Scientist: The target is the flagellar secretion chaperone FliS from Burkholderiaceae: MYAAHRAIGAYAQVGVETSVVDASPHRLIAMLFEAARAAISLASAAMQRGDVLVRLRAFDKVISIIGQGLQASLDRERGGEIATQLDTLYDYMLRRLLLANATNDAAILEEVDRLLAPLQEAWSEIGKPGVVAGHLSVVS

The starting minibinder is: MSLSELKEFLEENREEFKEILESGEYSRMEILQYIVKEYLESGGSEEDAADALIIGIKFLSKL

A model of the two together, with the target as the first chain:
Amino acid sequence: MYAAHRAIGAYAQVGVETSVVDASPHRLIAMLFEAARAAISLASAAMQRGDVLVRLRAFDKVISIIGQGLQASLDRERGGEIATQLDTLYDYMLRRLLLANATNDAAILEEVDRLLAPLQEAWSEIGKPGVVAGHLSVVS
Amino acid sequence: MSLSELKEFLEENREEFKEILESGEYSRMEILQYIVKEYLESGGSEEDAADALIIGIKFLSKL
């Protein structure tokens, strides 16, 4: 495993440099938002057709993405009050998803999707490069 | 690289990833960046990159 360990270190050290593939933290979080909403859509469709196996797999996927991906990626040390508020919101989503899965309630899935949508949009706006200085801008 | 091959790679190197994670030298995000980068650079499909990321997330959670 020496190659993997050194490769991880090299990647981290040159994180601000141009990469052949885009695996930046911003890109990864964007992928998680997209995947979570896709999994909710899949769960809803599976509910409508009575496909229990697909429904359970889709719920497992969205719960993993929100808890182990999005919530686990919060920077509580540097994120301050915003990170605390997001942590609470992700906790709420996870509790709602557990209930939706237990009761087969598609309305709760729709609620979680509506909560994710503005977060996804806000994340996309933060990552956009090159802008008028003095307002909102992100320099890569 | 297929997603099945990614899973095999991660399990074959489970102890090494566990040591890296436990060392505190790299954050969870840095390890996930490596996993996704290796998948894509080894011929993995951009279309499957999100699934590769989710595989990595689940793998790290079980270490």
């Amino acid at each position: 495993m020496y190659a993997a360990h050194r490769a991880i270190g090299a990647y981290a050290q040159v994180g601000v440099e141009t990469s052949v593939v885009d695996a930046s933290p911003h890109r990864l979080i964007a992928m998680l938002f997209e995947a979570a909403r896709a999994a909710i859509s899949l769960a809803s469709a599976a509910m409508q057709r009575g496909d229990v196996l697909v429904r359970l797999r889709a719920f497992d996927k969205v719960i993993s993405i929100i808890g182990q991906g999005l919530q686990a990626s919060l920077d509580r040390e540097r994120g301050g009050e915003i990170a605390t508020q997001l942590d609470t919101l992700y906790d709420y989503m996870l509790r709602r998803l557990l209930l939706a899965n237990a009761t087969n309630d598609a309305a709760i899935l729709e609620e979680v999707d509506r909560l994710l949508a503005p977060l996804q949009e806000a994340w996309s706006e933060i990552g956009k490069p090159g802008v008028v200085a003095g307002h909102l801008s992100v320099v890569s | 690289m297929s997603l099945s091959e990614l899973k095999e790679f991660l399990e074959e190197n489970r102890e090494e990833f566990k040591e890296i994670l436990e060392s505190g030298e790299y954050s969870r995000m840095e390890i996930l960046q490596y996993i996704v980068k290796e998948y894509l650079e080894s011929g993995g499909s951009e279309e499957d990159a999100a699934d590769a990321l989710i595989i990595g997330i689940k793998f790290l959670s079980k270490l």

Colleague: All structures and binding effects here are computed, and would need experiments to confirm them.

Scientist: I'm considering a variant that swaps the binder's serine 27 to asparagine and isoleucine 54 to alanine. Does it bind better or worse than the starting design?

Colleague: Much worse, by prediction, so the starting design stays. No reliable bound arrangement emerges. Ser27 has no lasting contact, whereas Ile54 rests against the target's Lys61 and Ile65. Alanine probably leaves a gap there, though the swaps aren't tested separately.

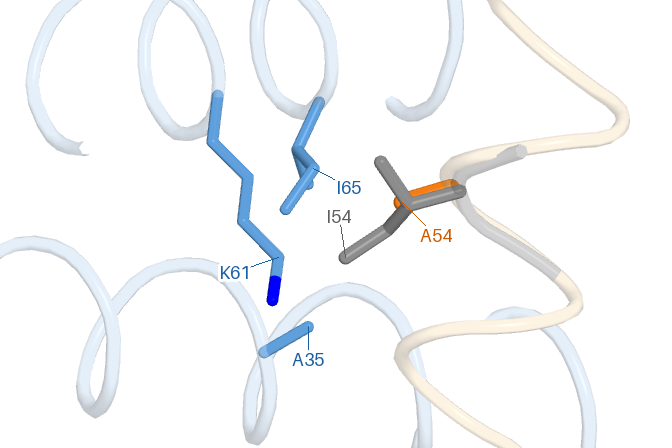
Isoleucine 54 to alanine near the target's Lys61 and Ile65, with the old side chain gray, the new one orange and target residues blue. Each close-up shows one of several predicted models, with close polar atoms joined by dashes; the discussion ignores those that don't recur across predictions.

Scientist: Are asparagine 13 to tyrosine and arginine 28 to tyrosine expected to increase affinity?

Colleague: Yes, an increase is expected, and this becomes the best design so far. Tyr28 keeps arginine's hydrogen bond to the backbone of the target's Gln68 and adds packing against Gln68, Ala72 and Ser73, which plausibly suit a flat ring. Position 13 moves from the target's Met1 to Ala4, and the binder's Tyr34 gains contact with the target's Tyr11. Either swap could be responsible.

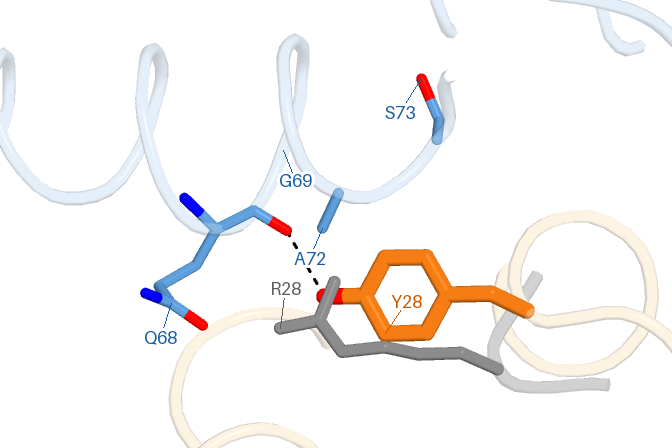
Arginine 28 to tyrosine beside the target's Gln68, Ala72 and Ser73.

Scientist: Would phenylalanine 17 to threonine with serine 61 to asparagine hurt the binder's grip?

Colleague: Yes, predicted binding weakens greatly. Position 17 trades packing on the target's Ile8 for a hydrogen bond and packing with Tyr11, while Asn61 only grazes the target's Gln68. The binder shifts, losing contacts with the target's Met1, His5 and Gly9. The new hydrogen bond apparently cannot compensate.

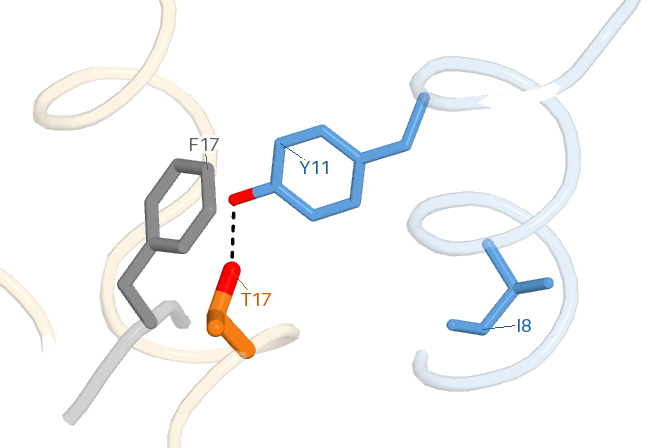
Phenylalanine 17 to threonine near the target's Ile8 and Tyr11.

Scientist: Describe how leucine 40 to glutamine with glutamate 41 to leucine compares with the best design so far.

Colleague: It is modelled to bind more weakly. Both positions still touch the target's Val21, and the binder's Glu16 loses the target's Met1. These contacts don't clearly explain the drop.

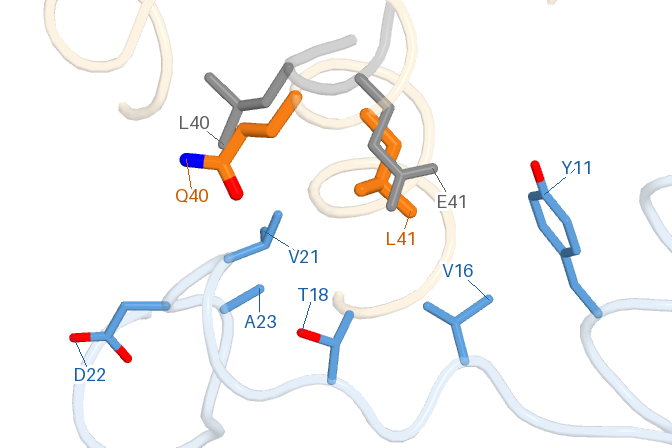
Leucine 40 to glutamine and glutamate 41 to leucine around the target's Val21.

Scientist: Is binding better or worse with methionine 29 to phenylalanine and lysine 37 to leucine?

Colleague: Far worse in the prediction, with no dependable placement. Met29 fits against the target's Pro25, Leu28 and Ile29, where a rigid ring may fit less well than a flexible chain. Replacing Lys37, which touches the target's Val21, could also contribute.

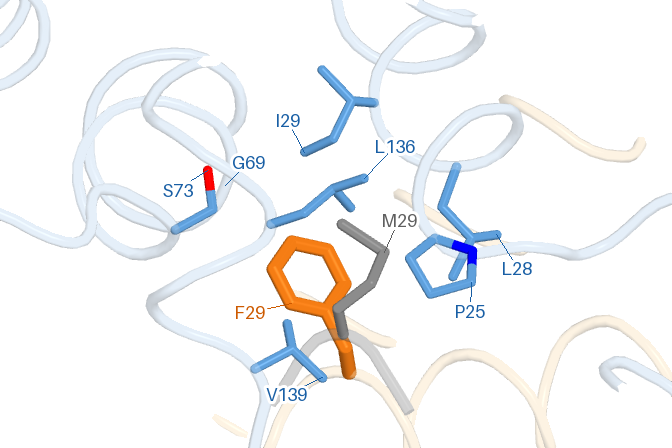
Methionine 29 to phenylalanine by the target's Pro25, Leu28 and Ile29.

Scientist: Should glutamate 16 to aspartate with leucine 53 to arginine raise affinity?

Colleague: No, a large decrease is expected, and the complex becomes uncertain. Leu53 sits against the target's Leu28, Met31 and Leu32, a greasy patch likely to disfavor a charge. Aspartate also shortens a side chain that reaches the target's Met1 and His5.

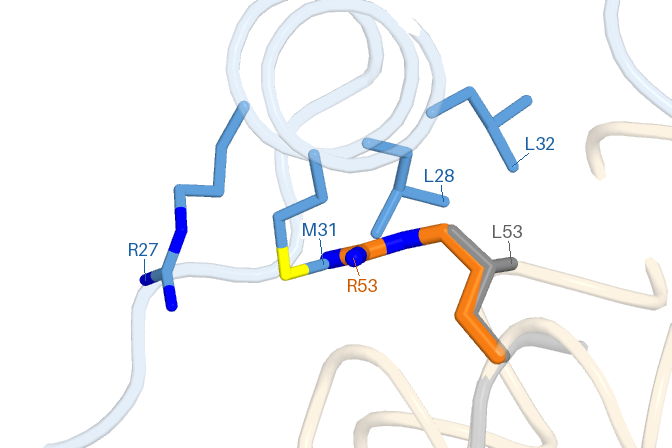
Leucine 53 to arginine, overlaid on the earlier complex, near the target's Leu28, Met31 and Leu32.

Scientist: Would isoleucine 20 to methionine with tyrosine 28 to proline loosen the grip?

Colleague: Yes, severely, according to the prediction, which finds no convincing fit. Proline lacks the aromatic ring that covers the target's Gln68, Ala72 and Ser73, and may disturb the binder's second helix. Ile20's packing on the target's His5 and Ile8 may suffer too.

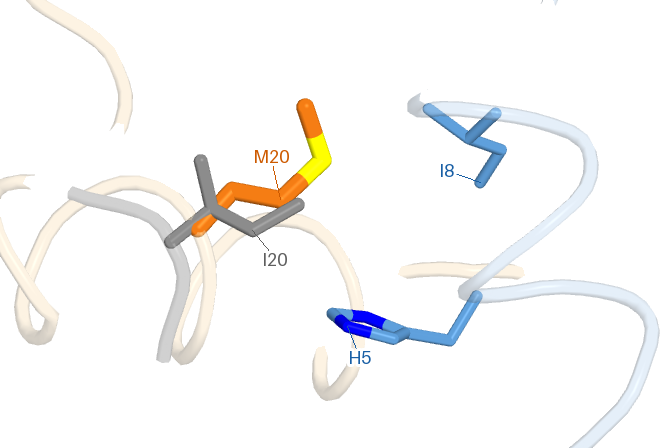
Isoleucine 20 to methionine near the target's His5 and Ile8.

Scientist: How does the variant with tyrosine 13 to methionine and leucine 53 to tyrosine compare?

Colleague: Its computed binding is much weaker, without a settled position on the target. Tyr13 touches only the target's Ala4, so I suspect position 53 more. Tyrosine may be too bulky and polar for leucine's hydrophobic patch.

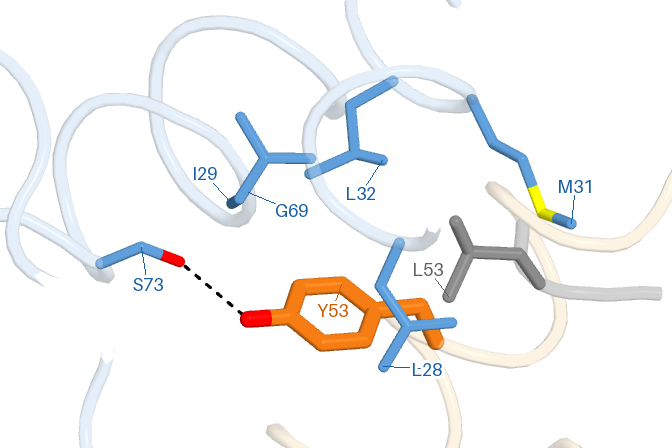
Leucine 53 to tyrosine among the target's Leu28, Met31 and Leu32.

Scientist: Suppose I order methionine 29 to alanine with glutamine 33 to phenylalanine. Better or worse?

Colleague: Predicted binding drops sharply, leaving no trustworthy complex. Both original residues contact the target's Pro25 and Leu28, and Gln33 hydrogen-bonds to the backbone of the target's Ala23. Alanine offers less packing, and phenylalanine's side chain cannot make that bond, so both may cost something.

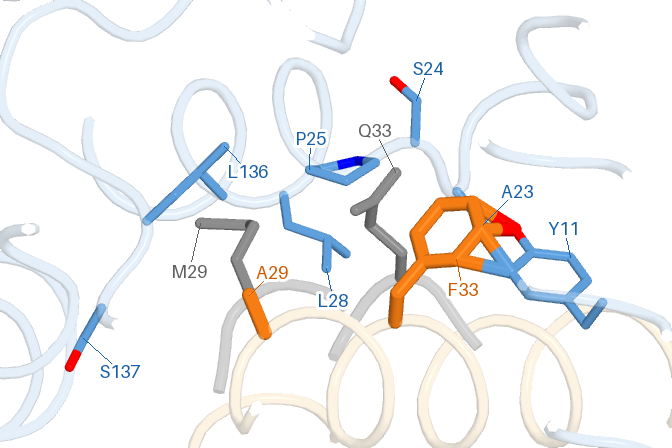
Methionine 29 to alanine and glutamine 33 to phenylalanine near the target's Ala23, Pro25 and Leu28.

Scientist: Is higher affinity expected from leucine 53 to glutamate with lysine 58 to asparagine?

Colleague: No, it is expected to fall steeply, with no clear docking. Glutamate would bring a charge to the hydrophobic patch. Neutral asparagine also cannot keep Lys58's salt bridge with the target's Asp60, and may not reach Ser64.

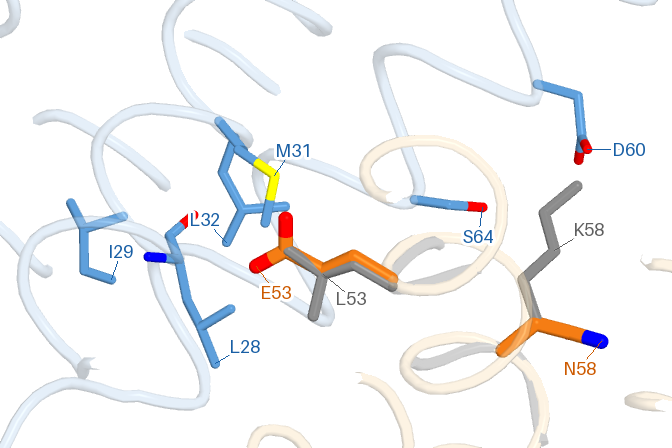
Leucine 53 to glutamate and lysine 58 to asparagine, overlaid on the earlier complex, with the target's Leu28, Leu32 and Asp60.

Scientist: Would tyrosine 34 to leucine with leucine 40 to lysine hurt binding?

Colleague: Yes, the predicted loss is large. Leu34 keeps the target's Tyr11 but loses Ile8. Lys40 gains a salt bridge and a backbone hydrogen bond with the target's Asp22, but positions 40 and 41 both leave the target's Val21. The lost nonpolar packing seems to outweigh the polar gains.

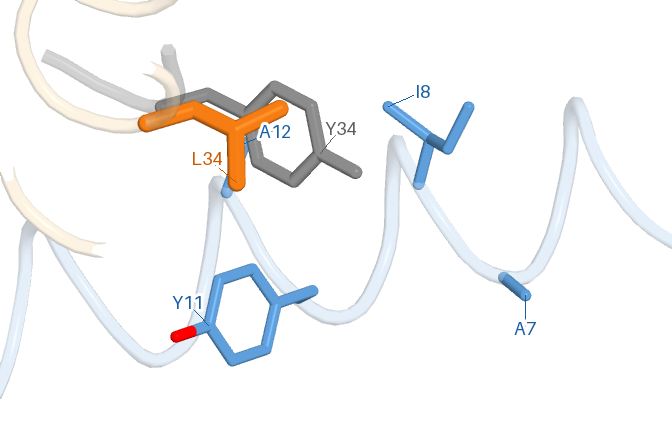
Tyrosine 34 to leucine beside the target's Ile8 and Tyr11.

Scientist: Describe the effect of tyrosine 13 to asparagine with tyrosine 28 to proline.

Colleague: Modelled binding is far weaker, with no reliable arrangement. The starting design docks with Asn13, which points to proline as the problem, perhaps through helix distortion or loss of the hydrogen bond to the target's Gln68.

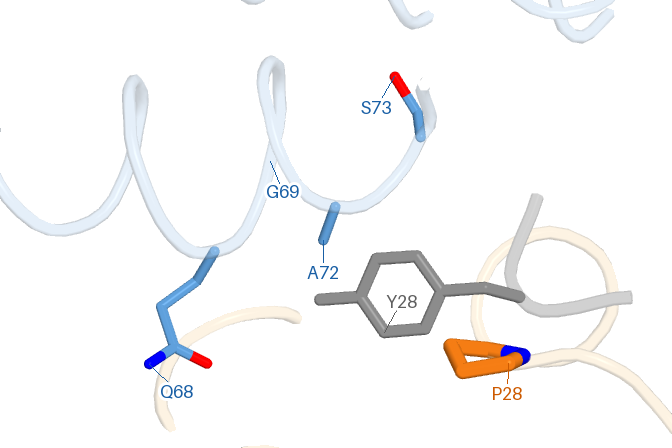
Tyrosine 28 to proline near the target's Gln68, Ala72 and Ser73.

Scientist: I'm weighing a variant with glutamate 16 to histidine and serine 61 to asparagine. How does it fare against the best design so far?

Colleague: Much worse, by prediction, and the binder's placement is unresolved. Glu16 lies against the target's Met1 and His5, and Ser61 against the target's Gln68. Both variants containing Asn61 fare badly, so a small residue may suit that spot, though neither isolates it.

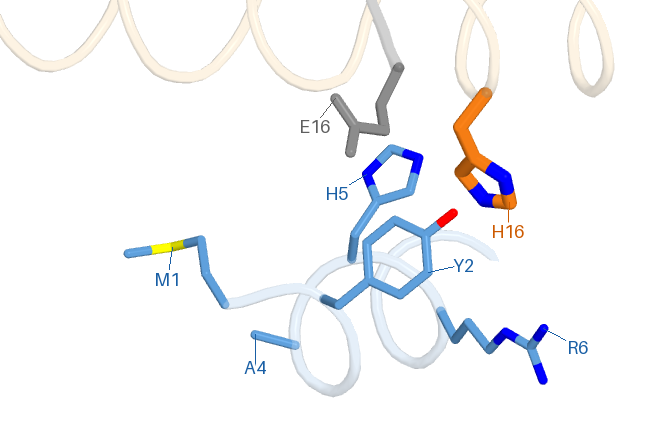
Glutamate 16 to histidine near the target's Met1 and His5.

Scientist: Should tyrosine 34 to threonine with glutamate 41 to aspartate increase affinity?

Colleague: No, a decrease is expected. Thr34 still touches the target's Ile8 and Tyr11, and the binder's Asp41 and Glu38 both hydrogen-bond to that tyrosine. However, position 41 leaves the target's Val21, and the binder's Gln33 loses the target's Leu28. Again, added polar bonds apparently don't replace packing.

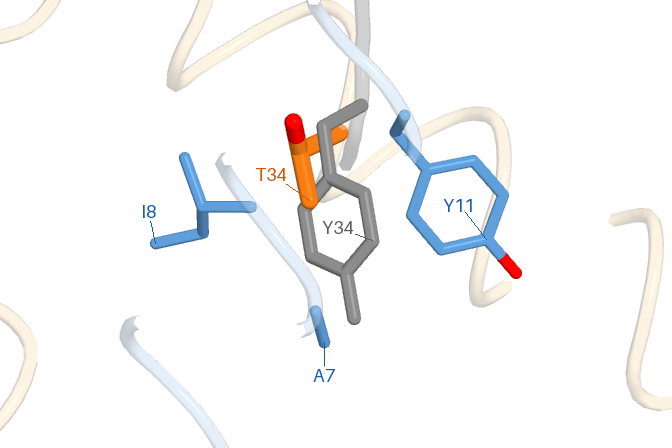
Tyrosine 34 to threonine beside the target's Ile8 and Tyr11.

Scientist: Would glutamate 38 to glycine with alanine 49 to threonine weaken the grip?

Colleague: Yes, it is predicted to weaken. Thr49 turns a glancing contact with the target's Met31 into packing, but Gly38 loses a faint touch on the target's Tyr11. The binder's Tyr13, Tyr26 and Tyr34 also lose packing on the target's Ala4, Gly9 and Tyr11, respectively. Glycine may loosen the helix.

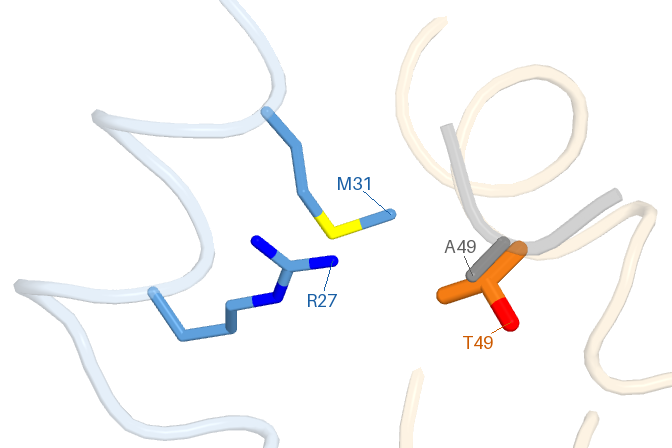
Alanine 49 to threonine near the target's Arg27 and Met31.

Scientist: How does tyrosine 13 to tryptophan with tyrosine 28 to histidine compare with the best design so far?

Colleague: It binds far more weakly in the prediction. Trp13 reaches the target's Met1 as well as Ala4, and the binder's Met29 gains the target's Leu136. But His28 holds none of tyrosine's contacts, including the hydrogen bond, and that loss is the likelier cause.

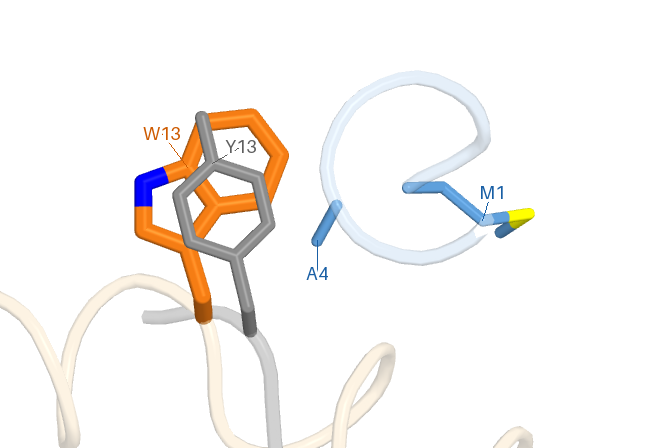
Tyrosine 13 to tryptophan by the target's Met1 and Ala4.

Scientist: Is a variant with glutamate 41 to lysine and lysine 58 to leucine better or worse?

Colleague: Far worse, as computed, with no credible bound position. One swap reverses a charge beside the target's Val21, and the other removes the salt bridge to the target's Asp60. Both variants lacking Lys58 fare poorly, suggesting that bridge matters.

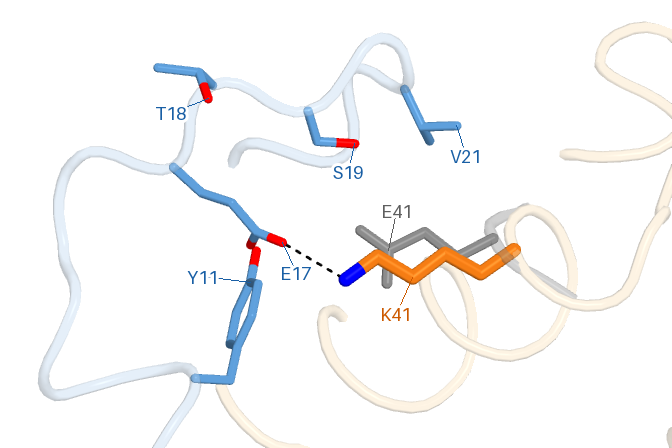
Glutamate 41 to lysine near the target's Tyr11 and Val21.

Scientist: Are tyrosine 13 to histidine and tyrosine 26 to phenylalanine expected to increase affinity?

Colleague: Yes, an increase is expected, and both swaps are kept. His13 gives up the target's Ala4 and makes no lasting contact. Phe26 loses a hydrogen bond to the backbone of the target's Gly9 and a contact with Ala12, but now lies against His5 and Ile8 as well as Gly9. Dropping the hydroxyl may let the ring settle better, though neither swap is isolated.

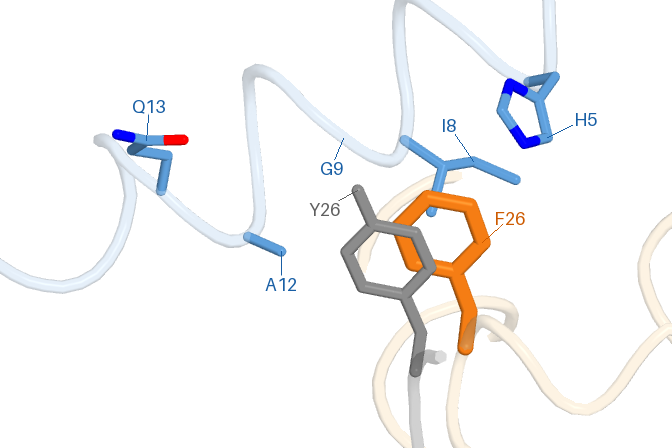
Tyrosine 26 to phenylalanine near the target's His5, Ile8, Gly9 and Ala12.

Scientist: Which design is best overall?

Colleague: That one, which carries His13, Phe26 and Tyr28. It is predicted to bind better than the starting design, with a confidently modelled interface: MSLSELKEFLEEHREEFKEILESGEFSYMEILQYIVKEYLESGGSEEDAADALIIGIKFLSKL

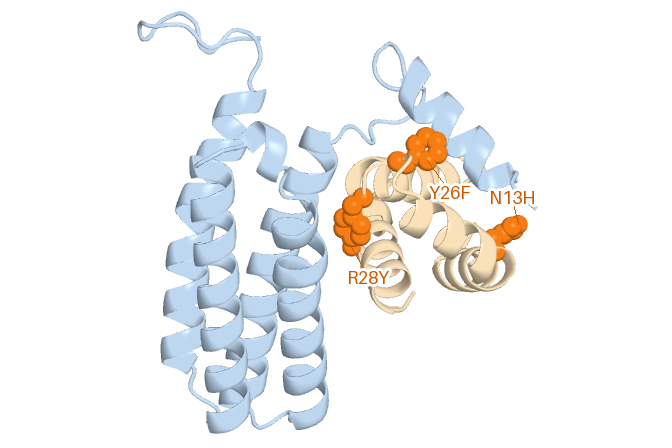
The final complex, with the target pale blue, the binder pale orange and side chains that differ from the start as orange spheres.

Scientist: So what does this target want from a binder?

Colleague: The predictions favor well-fitted nonpolar packing, although paired swaps make each position's role an inference. The binder's flexible Met29 and aliphatic Leu53, Ile54 and Ile57 cover the target's Leu28, Ile29, Met31, Leu32 and Ile65. The binder's Ile20, Phe26 and Tyr34 meet the target's first helix around Ile8, Leu40 covers the target's Val21, and Tyr28 lies over the target's Gln68 and Ala72.

They also favor keeping the binder's polar anchors: Glu16 and Gln33 bonding to the target's backbone, and Asp51 and Lys58 pairing with the target's Lys61 and Asp60, respectively. Position 13 seems not to need a contact. They argue against charge or a bulky ring at 53, proline or histidine at 28, asparagine at 61, shrinking the residues at 17, 29, 34 or 54, and giving up packing for new polar bonds.